Sequence changes in a minibinder against a DUF6879 domain-containing protein

The target is a DUF6879 domain-containing protein from Actinomycetota.

Target sequence: MTLLTGGDFFDLFRTFHHTAYRLEVRESYYEKEQLSQFLAGEQVDLSYMEPWLALMVQLRVAGKRVERIRVVSRPYSDYTRYGLWLCQYNIRAGEDIRYLDREDAAGLPDHDYWLLDSSRLYIVRFTETDELLGAEPVDDAATVVQHGYWRDAAWHHAIPYGEHLKVAGVAVEHPTSA

Starting binder sequence: MSEEQKEKLLEYLKELEEEFNDEEYEEFLEKVEEMFKDPDFSFQDFFDVSSDFAEENKGFWSIVLEISFFFLENFQ

In silico complex, binder last:
């Protein structure tokens, strides 16, 4: 199995024409330092996100759409609270991000993926400690079609970020010690 | 990019130069000014140039992102 990592993964998002869709189903992703800073009320170092966010802006200016669904459990874990706060930067950069409670996600796959232009599928692989391993290209046509169907099912029921915040009552202010 | 967009972007880039006072940023600004002479220069081209500079210095991405937000919020 050959995984796309680093610049090769980043470059995928330079090649699609219309839409890139991500399903996020894990309870957490490896961001231990940032999470610790967030929980301590410190300034969170987001420098690791800067290349991604700049690319998202470029895609938005080019008229392309980047969509993302995050499946979350209730009550919110510390990581989920951090993710809800962090998401404001993705939204500012032009990503369309929606939330789906896990109880409403029963028919969806249990793996993360990107689907580009409804035709190019990449399953996103992680270690047992939530570290990103890379993206696995999937060429099987039936599998690609199934993931497109899953996107259509999920997108209809997922709640836009701003609306989700109102229901959840989660503060989006930057947590600082000052 | 329209000439108006180029003018506003250059004004912003020069404001940033005053804050950063960085030889790499000055080199970047010279490159951008030369490329603005091309009537077909686009924001995609601007992003490509910016990312090339950031490949050599990862700290430059914070500048690229700040400029990108400025562009998105002012020009769509």
């Amino acid at each position: 199995m050959t995984l796309l990592t680093g610049g090769d993964f980043f470059d995928l998002f330079r090649t699609f024409h219309h839409t890139a869709y991500r399903l996020e189903v894990r309870e957490s992703y490896y961001e231990k330092e940032q999470l610790s800073q967030f929980l301590a009320g410190e300034q969170v170092d987001l420098s690791y996100m800067e290349p991604w966010l700049a690319l998202m802006v470029q895609l938005r200016v080019a008229g392309k759409r980047v969509e993302r669904i995050r499946v979350v459990s209730r009550p919110y874990s510390d990581y989920t609270r951090y993710g809800l706060w962090l998401c404001q930067y993705n939204i500012r950069a032009g990503e369309d991000i929606r939330y789906l409670d896990r109880e409403d996600a029963a028919g969806l796959p249990d793996h993360d993926y990107w689907l580009l232009d409804s035709s190019r599928l990449y399953i996103v692989r992680f270690t047992e400690t939530d570290e990103l391993l890379g993206a696995e290209p999937v060429d099987d046509a039936a599998t690609v079609v199934q993931h497109g169907y899953w996107r259509d099912a999920a997108w209809h029921h997922a709640i836009p970020y701003g609306e989700h915040l109102k229901v959840a009552g989660v503060a989006v202010e930057h947590p600082t010690s000052a | 990019m329209s000439e108006e967009q180029k003018e506003k972007l250059l004004e912003y880039l020069k404001e940033l130069e005053e804050e950063f006072n960085d030889e790499e940023y000055e080199e970047f600004l010279e490159k951008v000014e030369e490329m603005f002479k091309d009537p077909d220069f686009s924001f995609q081209d601007f992003f490509d140039v910016s990312s090339d500079f950031a490949e050599e210095n990862k700290g430059f991405w914070s500048i690229v992102l700040e400029i990108s937000f400025f562009f998105l919020e002012n020009f769509q």

All structures and all effects of sequence changes described here are computed predictions, not measurements.

Introducing S62V into the binder decreases its predicted affinity for the target. S62, in the binder's fourth helix, makes a backbone hydrogen bond with target E50, and valine keeps this bond while adding a packing contact with the same residue. The contacts therefore do not explain the decline. The starting design remains the running best.

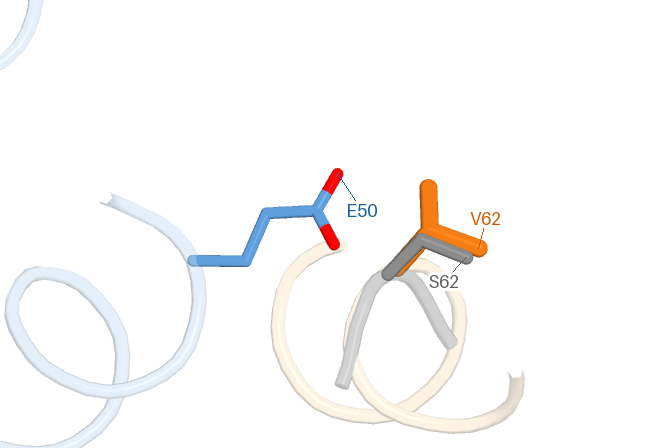
S62V beside target E50, with the old side chain in gray, the new one in orange and the target in blue. Only one of the repeated predictions is pictured each time, with dashes for its possible hydrogen bonds; the text follows the consensus of the predictions, so the two can differ.

In the mutant combining S51E, V64Y and F69D, the modelled bond with the target is far weaker than in the running best. Binder S51 and V64 originally only graze target R14 and A54, respectively, whereas F69 lies against target V57, R92 and A93. The mutant cannot be placed reliably on the target. Exchanging an aromatic ring for a short acid at a partly nonpolar patch is a plausible cause, although the three changes cannot be separated.

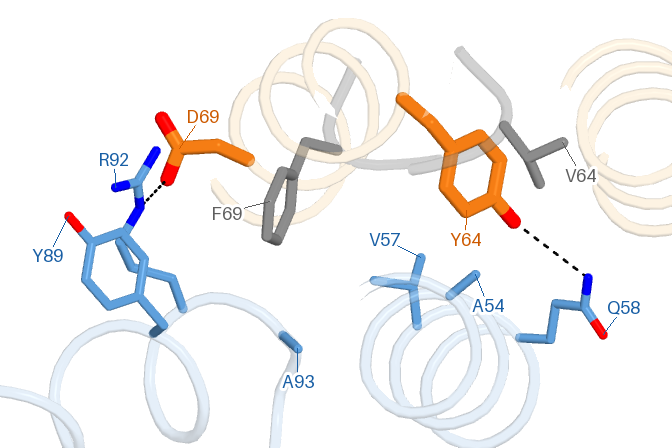
F69D and V64Y among target A54, V57, Q58, Y89, R92 and A93.

E73K on the binder sends predicted binding sharply down relative to the running best. E73, near the end of the fourth helix, forms a salt bridge with target R92, while the lysine finds no lasting partner. A new contact between binder L72 and target V61 does not compensate, which suggests that a negative charge opposite the arginine is important.

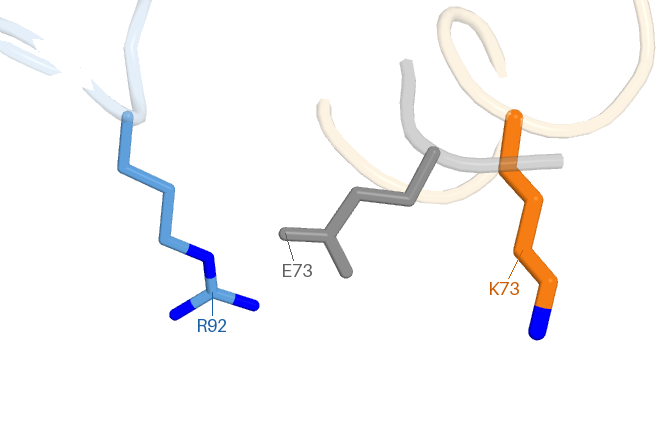
E73K shown with target R92.

The next changes are F47V, S68G and F69M, and the binder's computed hold on the target becomes much looser. In the running best, F47 of the third helix rests on target A54, L55 and Q58, while binder S68 and F69 both meet target V57. No dependable complex emerges for the mutant. It loses two aromatic rings and gains a glycine, which tends to destabilize helices, and any of these could contribute.

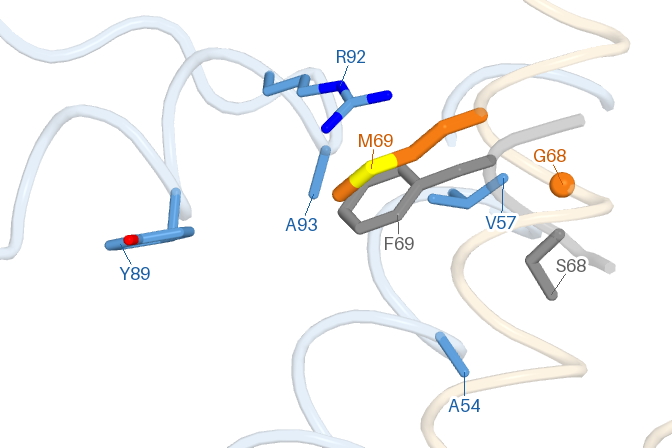
F69M and S68G near target A54, V57, Y89, R92 and A93.

Under F71I, predicted affinity for the target goes up. F71, in the fourth helix, packs against target V61, which the smaller isoleucine only brushes. Binder F47 now reaches V61 and leaves target A54 and L55, and binder F43 leaves target Q58. Removing the ring may let the third helix settle differently around V61, though the contacts alone show no obvious gain. F71I is carried forward in the running best.

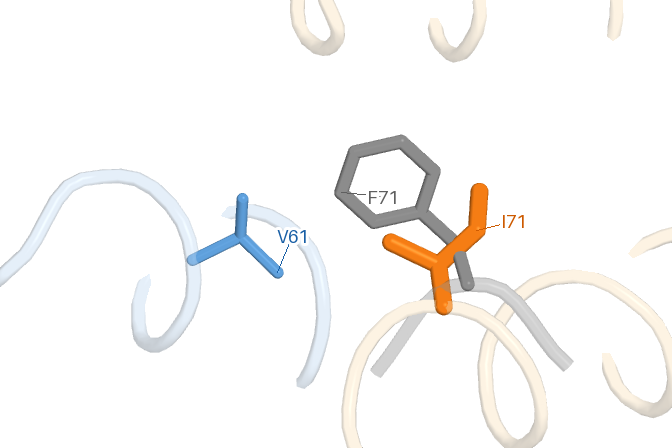
F71I next to target V61.

Introducing E17N, Q44N and L65F together greatly decreases the expected affinity. Binder E17, in the first helix, has no stable contact with the target, but Q44 hydrogen bonds to the backbone and side chain of target Q58, and L65 nestles against target E50, L53 and A54. The mutant's position on the target is too uncertain to interpret. Asparagine may be too short to reach Q58, or phenylalanine too bulky for the leucine's place.

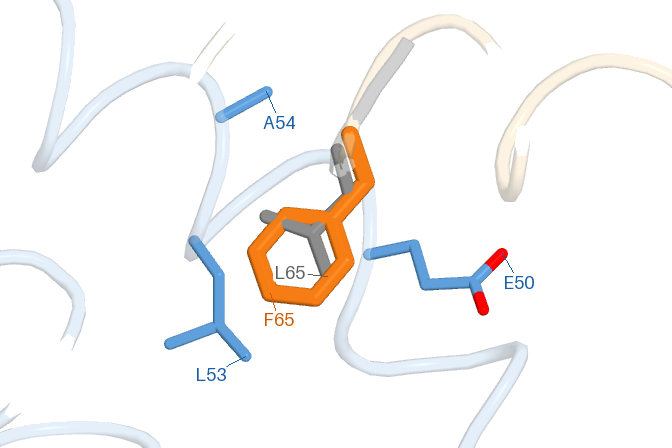
L65F with target E50, L53 and A54.

In the F47V mutant, the predicted bond with the target is much weaker than in the running best. F47 spans target Q58 and V61, whereas valine reaches only Q58. Binder Q44 also loses a hydrogen bond to Q58, and binder L72 parts from target A93. New contacts from binder S68, I71 and L72 do not make up the difference, so the large ring appears to help seat the binder on the target helix.

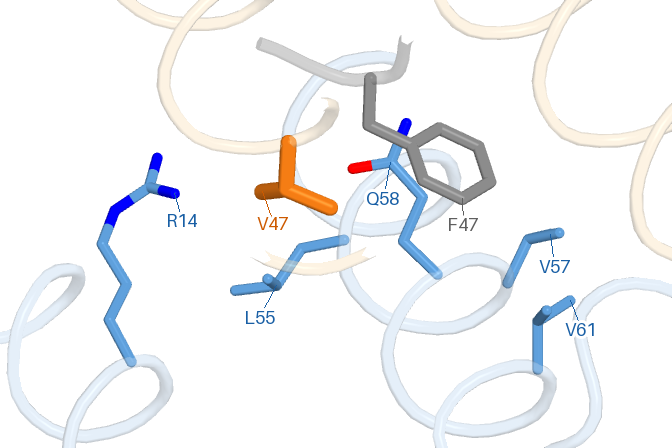
F47V among target R14, L55, V57, Q58 and V61.

With F43L, F47I and V64I on the binder, computed binding is far down against the running best. L43 still meets target V61 and I47 still meets target Q58 and V61, while I64 gives up a marginal contact with target A54. Binder Q44 loses a hydrogen bond to Q58, and binder E55 gains a salt bridge with target R14. The smaller aliphatic side chains may cover the same residues less completely than the rings, but no single change can be blamed.

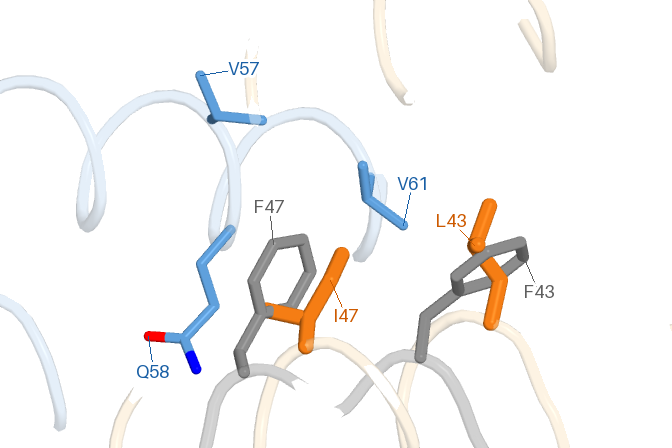
F47I and F43L beside target V57, Q58 and V61.

The changes D48N, S68Y and E73S make the binder's modelled hold much looser. N48 loses the faint contact that D48 has with target Q58, and Y68 extends from target V57 to A54 and Q58. S73 cannot form the salt bridge with target R92, and a hydrogen bond from binder Q44 to Q58 disappears. The missing salt bridge is a likely contributor, given E73K, although the tyrosine may also crowd the interface.

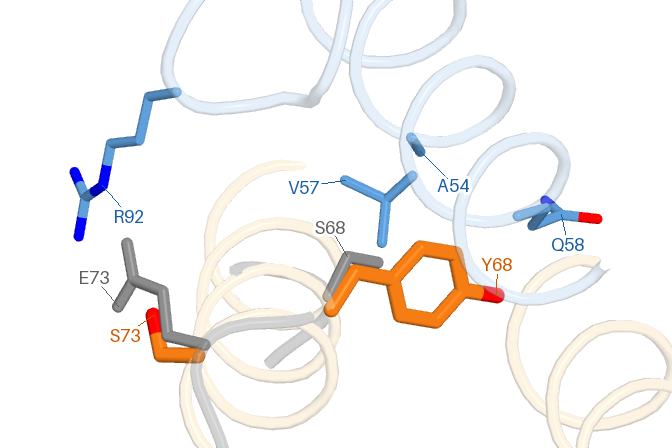
S68Y and E73S with target A54, V57, Q58 and R92.

Under S68K, predicted affinity goes down steeply. The serine sits against target V57; lysine keeps that contact and adds target A54, while binder E66 gains a salt bridge with target R92. These additions do not account for the loss. One reading is that position 68 lies too close to a nonpolar stretch of the target helix to accommodate a long, charged side chain.

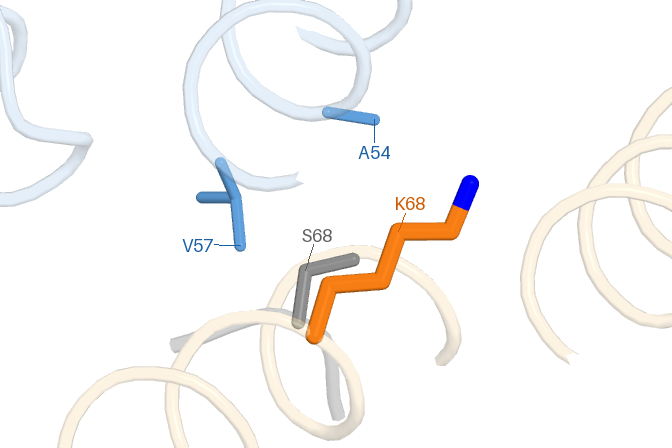
S68K beside target A54 and V57.

Introducing S62G, L65E and L72H strongly decreases the binder's computed affinity. G62 preserves the backbone hydrogen bond with target E50. E65 still touches target L53 and A54, but brings a negative charge close to that of E50. H72 hydrogen bonds to target R60 and meets V61, abandoning the leucine's contacts with V57 and A93, and the salt bridge from binder E73 is among the losses elsewhere. Both charge repulsion and poorer nonpolar packing may be involved.

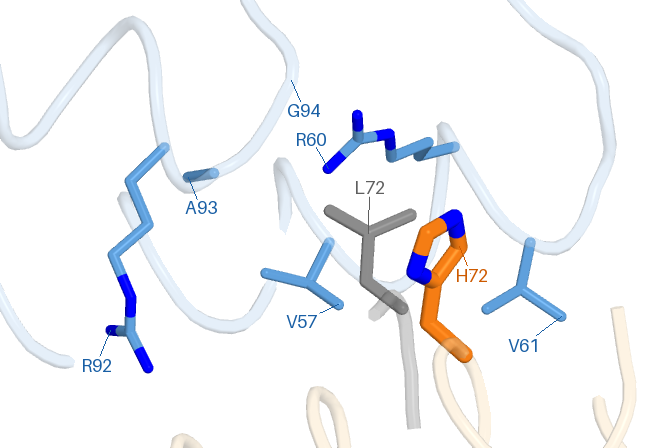
L72H among target V57, R60, V61, R92, A93 and G94.

In the W61I mutant, the bond with the target is predicted to be far weaker than in the running best. Binder W61, early in the fourth helix, covers target E50, P51 and A54, and isoleucine retains only E50 and P51. Binder S62 gains a hydrogen bond to E50 as binder Q44 loses one to target Q58. The broad indole probably supplies a surface that a compact, branched side chain cannot match.

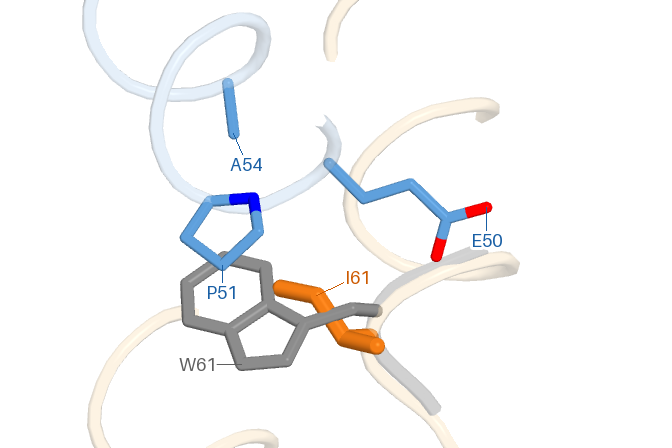
W61I with target E50, P51 and A54.

Q44M on the binder leaves predicted binding about flat relative to the running best. The glutamine's hydrogen bonds to target Q58 give way to methionine packing against target V61 and A62. Nonpolar contact seems able to substitute for polar contact here, so the loss of a Q44 hydrogen bond in earlier mutants need not be what set them back. The running best keeps Q44.

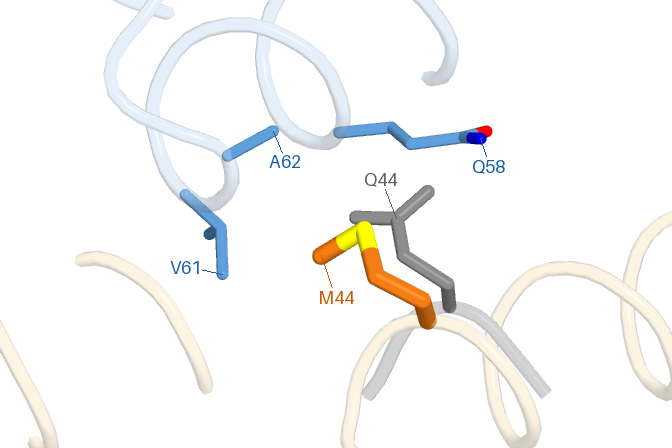
Q44M near target Q58, V61 and A62.

When the changes are F47M, L72E and E73R, the expected hold on the target is far looser. M47 keeps target Q58 but loses V61, and E72 forms a salt bridge with target R60 while exchanging A93 for V61. R73 places a positive charge beside target R92, where the glutamate had paired with it. The result agrees with the earlier single changes at binder positions 47 and 73, and leaves the effect of L72E itself unresolved.

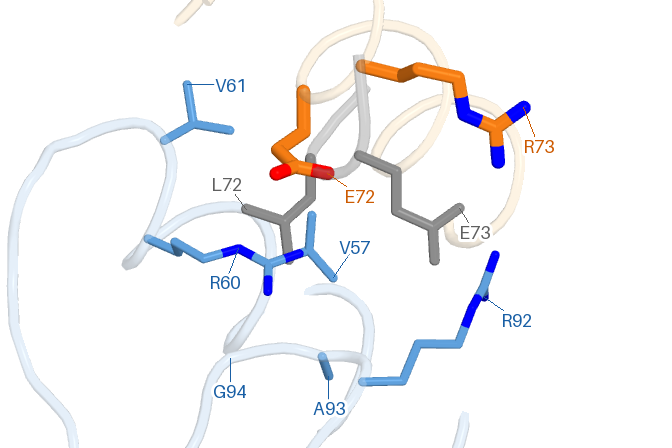
L72E and E73R among target V57, R60, V61, R92, A93 and G94.

Under M35K, S51F and K58P together, modelled affinity goes up. Binder positions 35 and 58 make no persistent contact with the target before or after. In the third helix, S51 has none either, but F51 lies across target A54, L55 and Q58, and binder Q44 gains a contact with target A62. The ring covers nonpolar surface that binder F47 vacated after F71I. This is the most visible explanation, though the other changes could act through the binder's fold. All three join F71I in the running best.

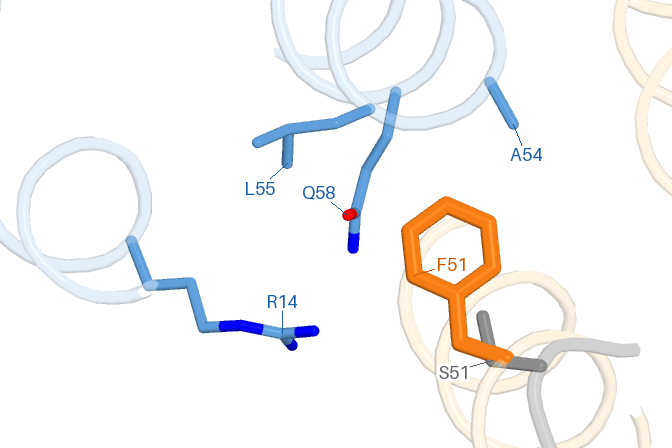
S51F with target R14, A54, L55 and Q58.

Introducing E55K into the binder leaves its predicted affinity essentially unchanged. E55, in the third helix, only skims target R14, and lysine puts a like charge near that arginine. The position is probably peripheral enough for water and side-chain flexibility to soften the repulsion, in contrast to the charge reversal at binder E73. The change is not kept.

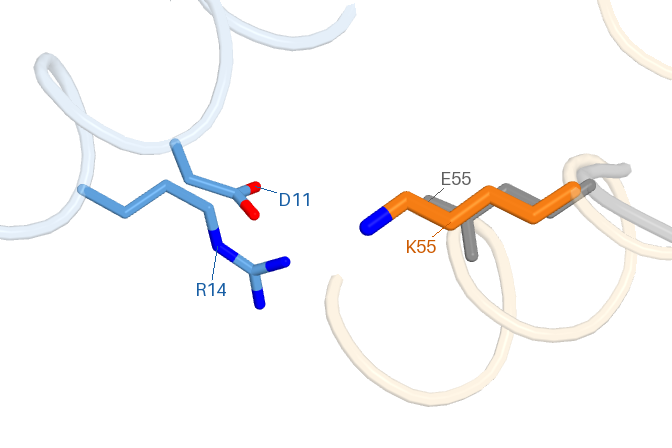
E55K near target D11 and R14.

In the F47S mutant, the computed bond with the target is much weaker than in the running best. F47 by now contacts target V57, Q58 and V61, and serine retains only Q58. Binder Q44 loses its hydrogen bond to the Q58 backbone and its contact with target A62, and binder L72 leaves target A93. Fresh contacts from binder F51 and I71 do not offset this, implying that the ring at 47 is needed even with another one turn away.

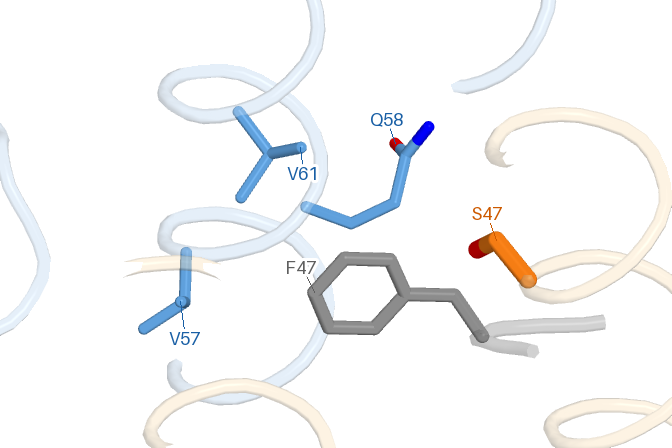
F47S beside target V57, Q58 and V61.

With F51W on the binder, predicted binding is roughly level with the running best. The tryptophan keeps target L55 but trades A54 and Q58 for target F10, R14 and P51. Meanwhile, binder Q44 loses target A62 and binder W61 loses target A54. Gains and losses appear to cancel, and the phenylalanine is retained.

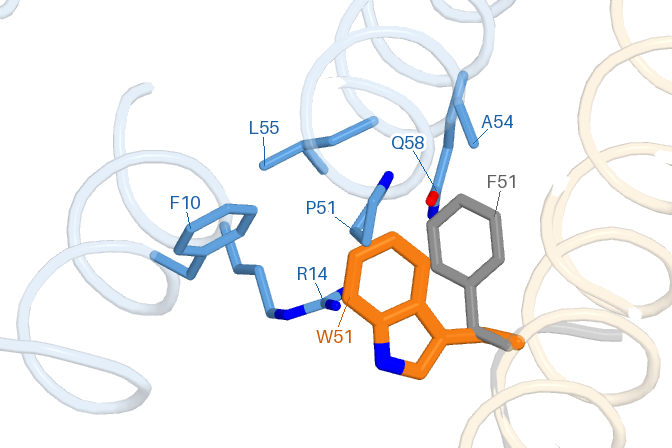
F51W among target F10, R14, P51, A54, L55 and Q58.

The best design overall carries M35K, S51F, K58P and F71I. It is predicted to bind far better than the starting design, and its interface is modelled with confidence.

Final binder sequence: MSEEQKEKLLEYLKELEEEFNDEEYEEFLEKVEEKFKDPDFSFQDFFDVSFDFAEENPGFWSIVLEISFFILENFQ

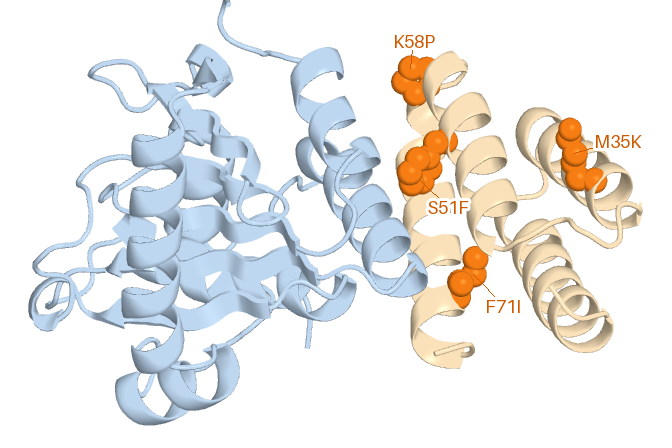
The final complex, with the target in pale blue, the binder in pale orange and the side chains that differ from the start as orange spheres.

Taken together, the predictions favor a binder whose third and fourth helices lay mostly nonpolar side chains along the target helix from E50 to A62. Single changes most clearly support a phenylalanine at binder position 47, over target V57, Q58 and V61; a tryptophan at 61, over target E50, P51 and A54; and a glutamate at 73, paired with target R92. Hydrophobic L65, F69 and L72 complete the binder's contact surface, though the evidence for them comes only from combined changes. An aromatic residue at binder position 51 appears useful, with phenylalanine and tryptophan about equal. Isoleucine is preferred to phenylalanine at 71, and serine to the alternatives tried at 62 and 68, while 44 accepts glutamine or methionine and 55 either charge.

The predictions disfavor shrinking the binder's rings at 47 and 61, placing a long side chain at 68, and putting a positive charge at 73. Less certainly, they also disfavor acids in place of the hydrophobic residues at 65, 69 and 72.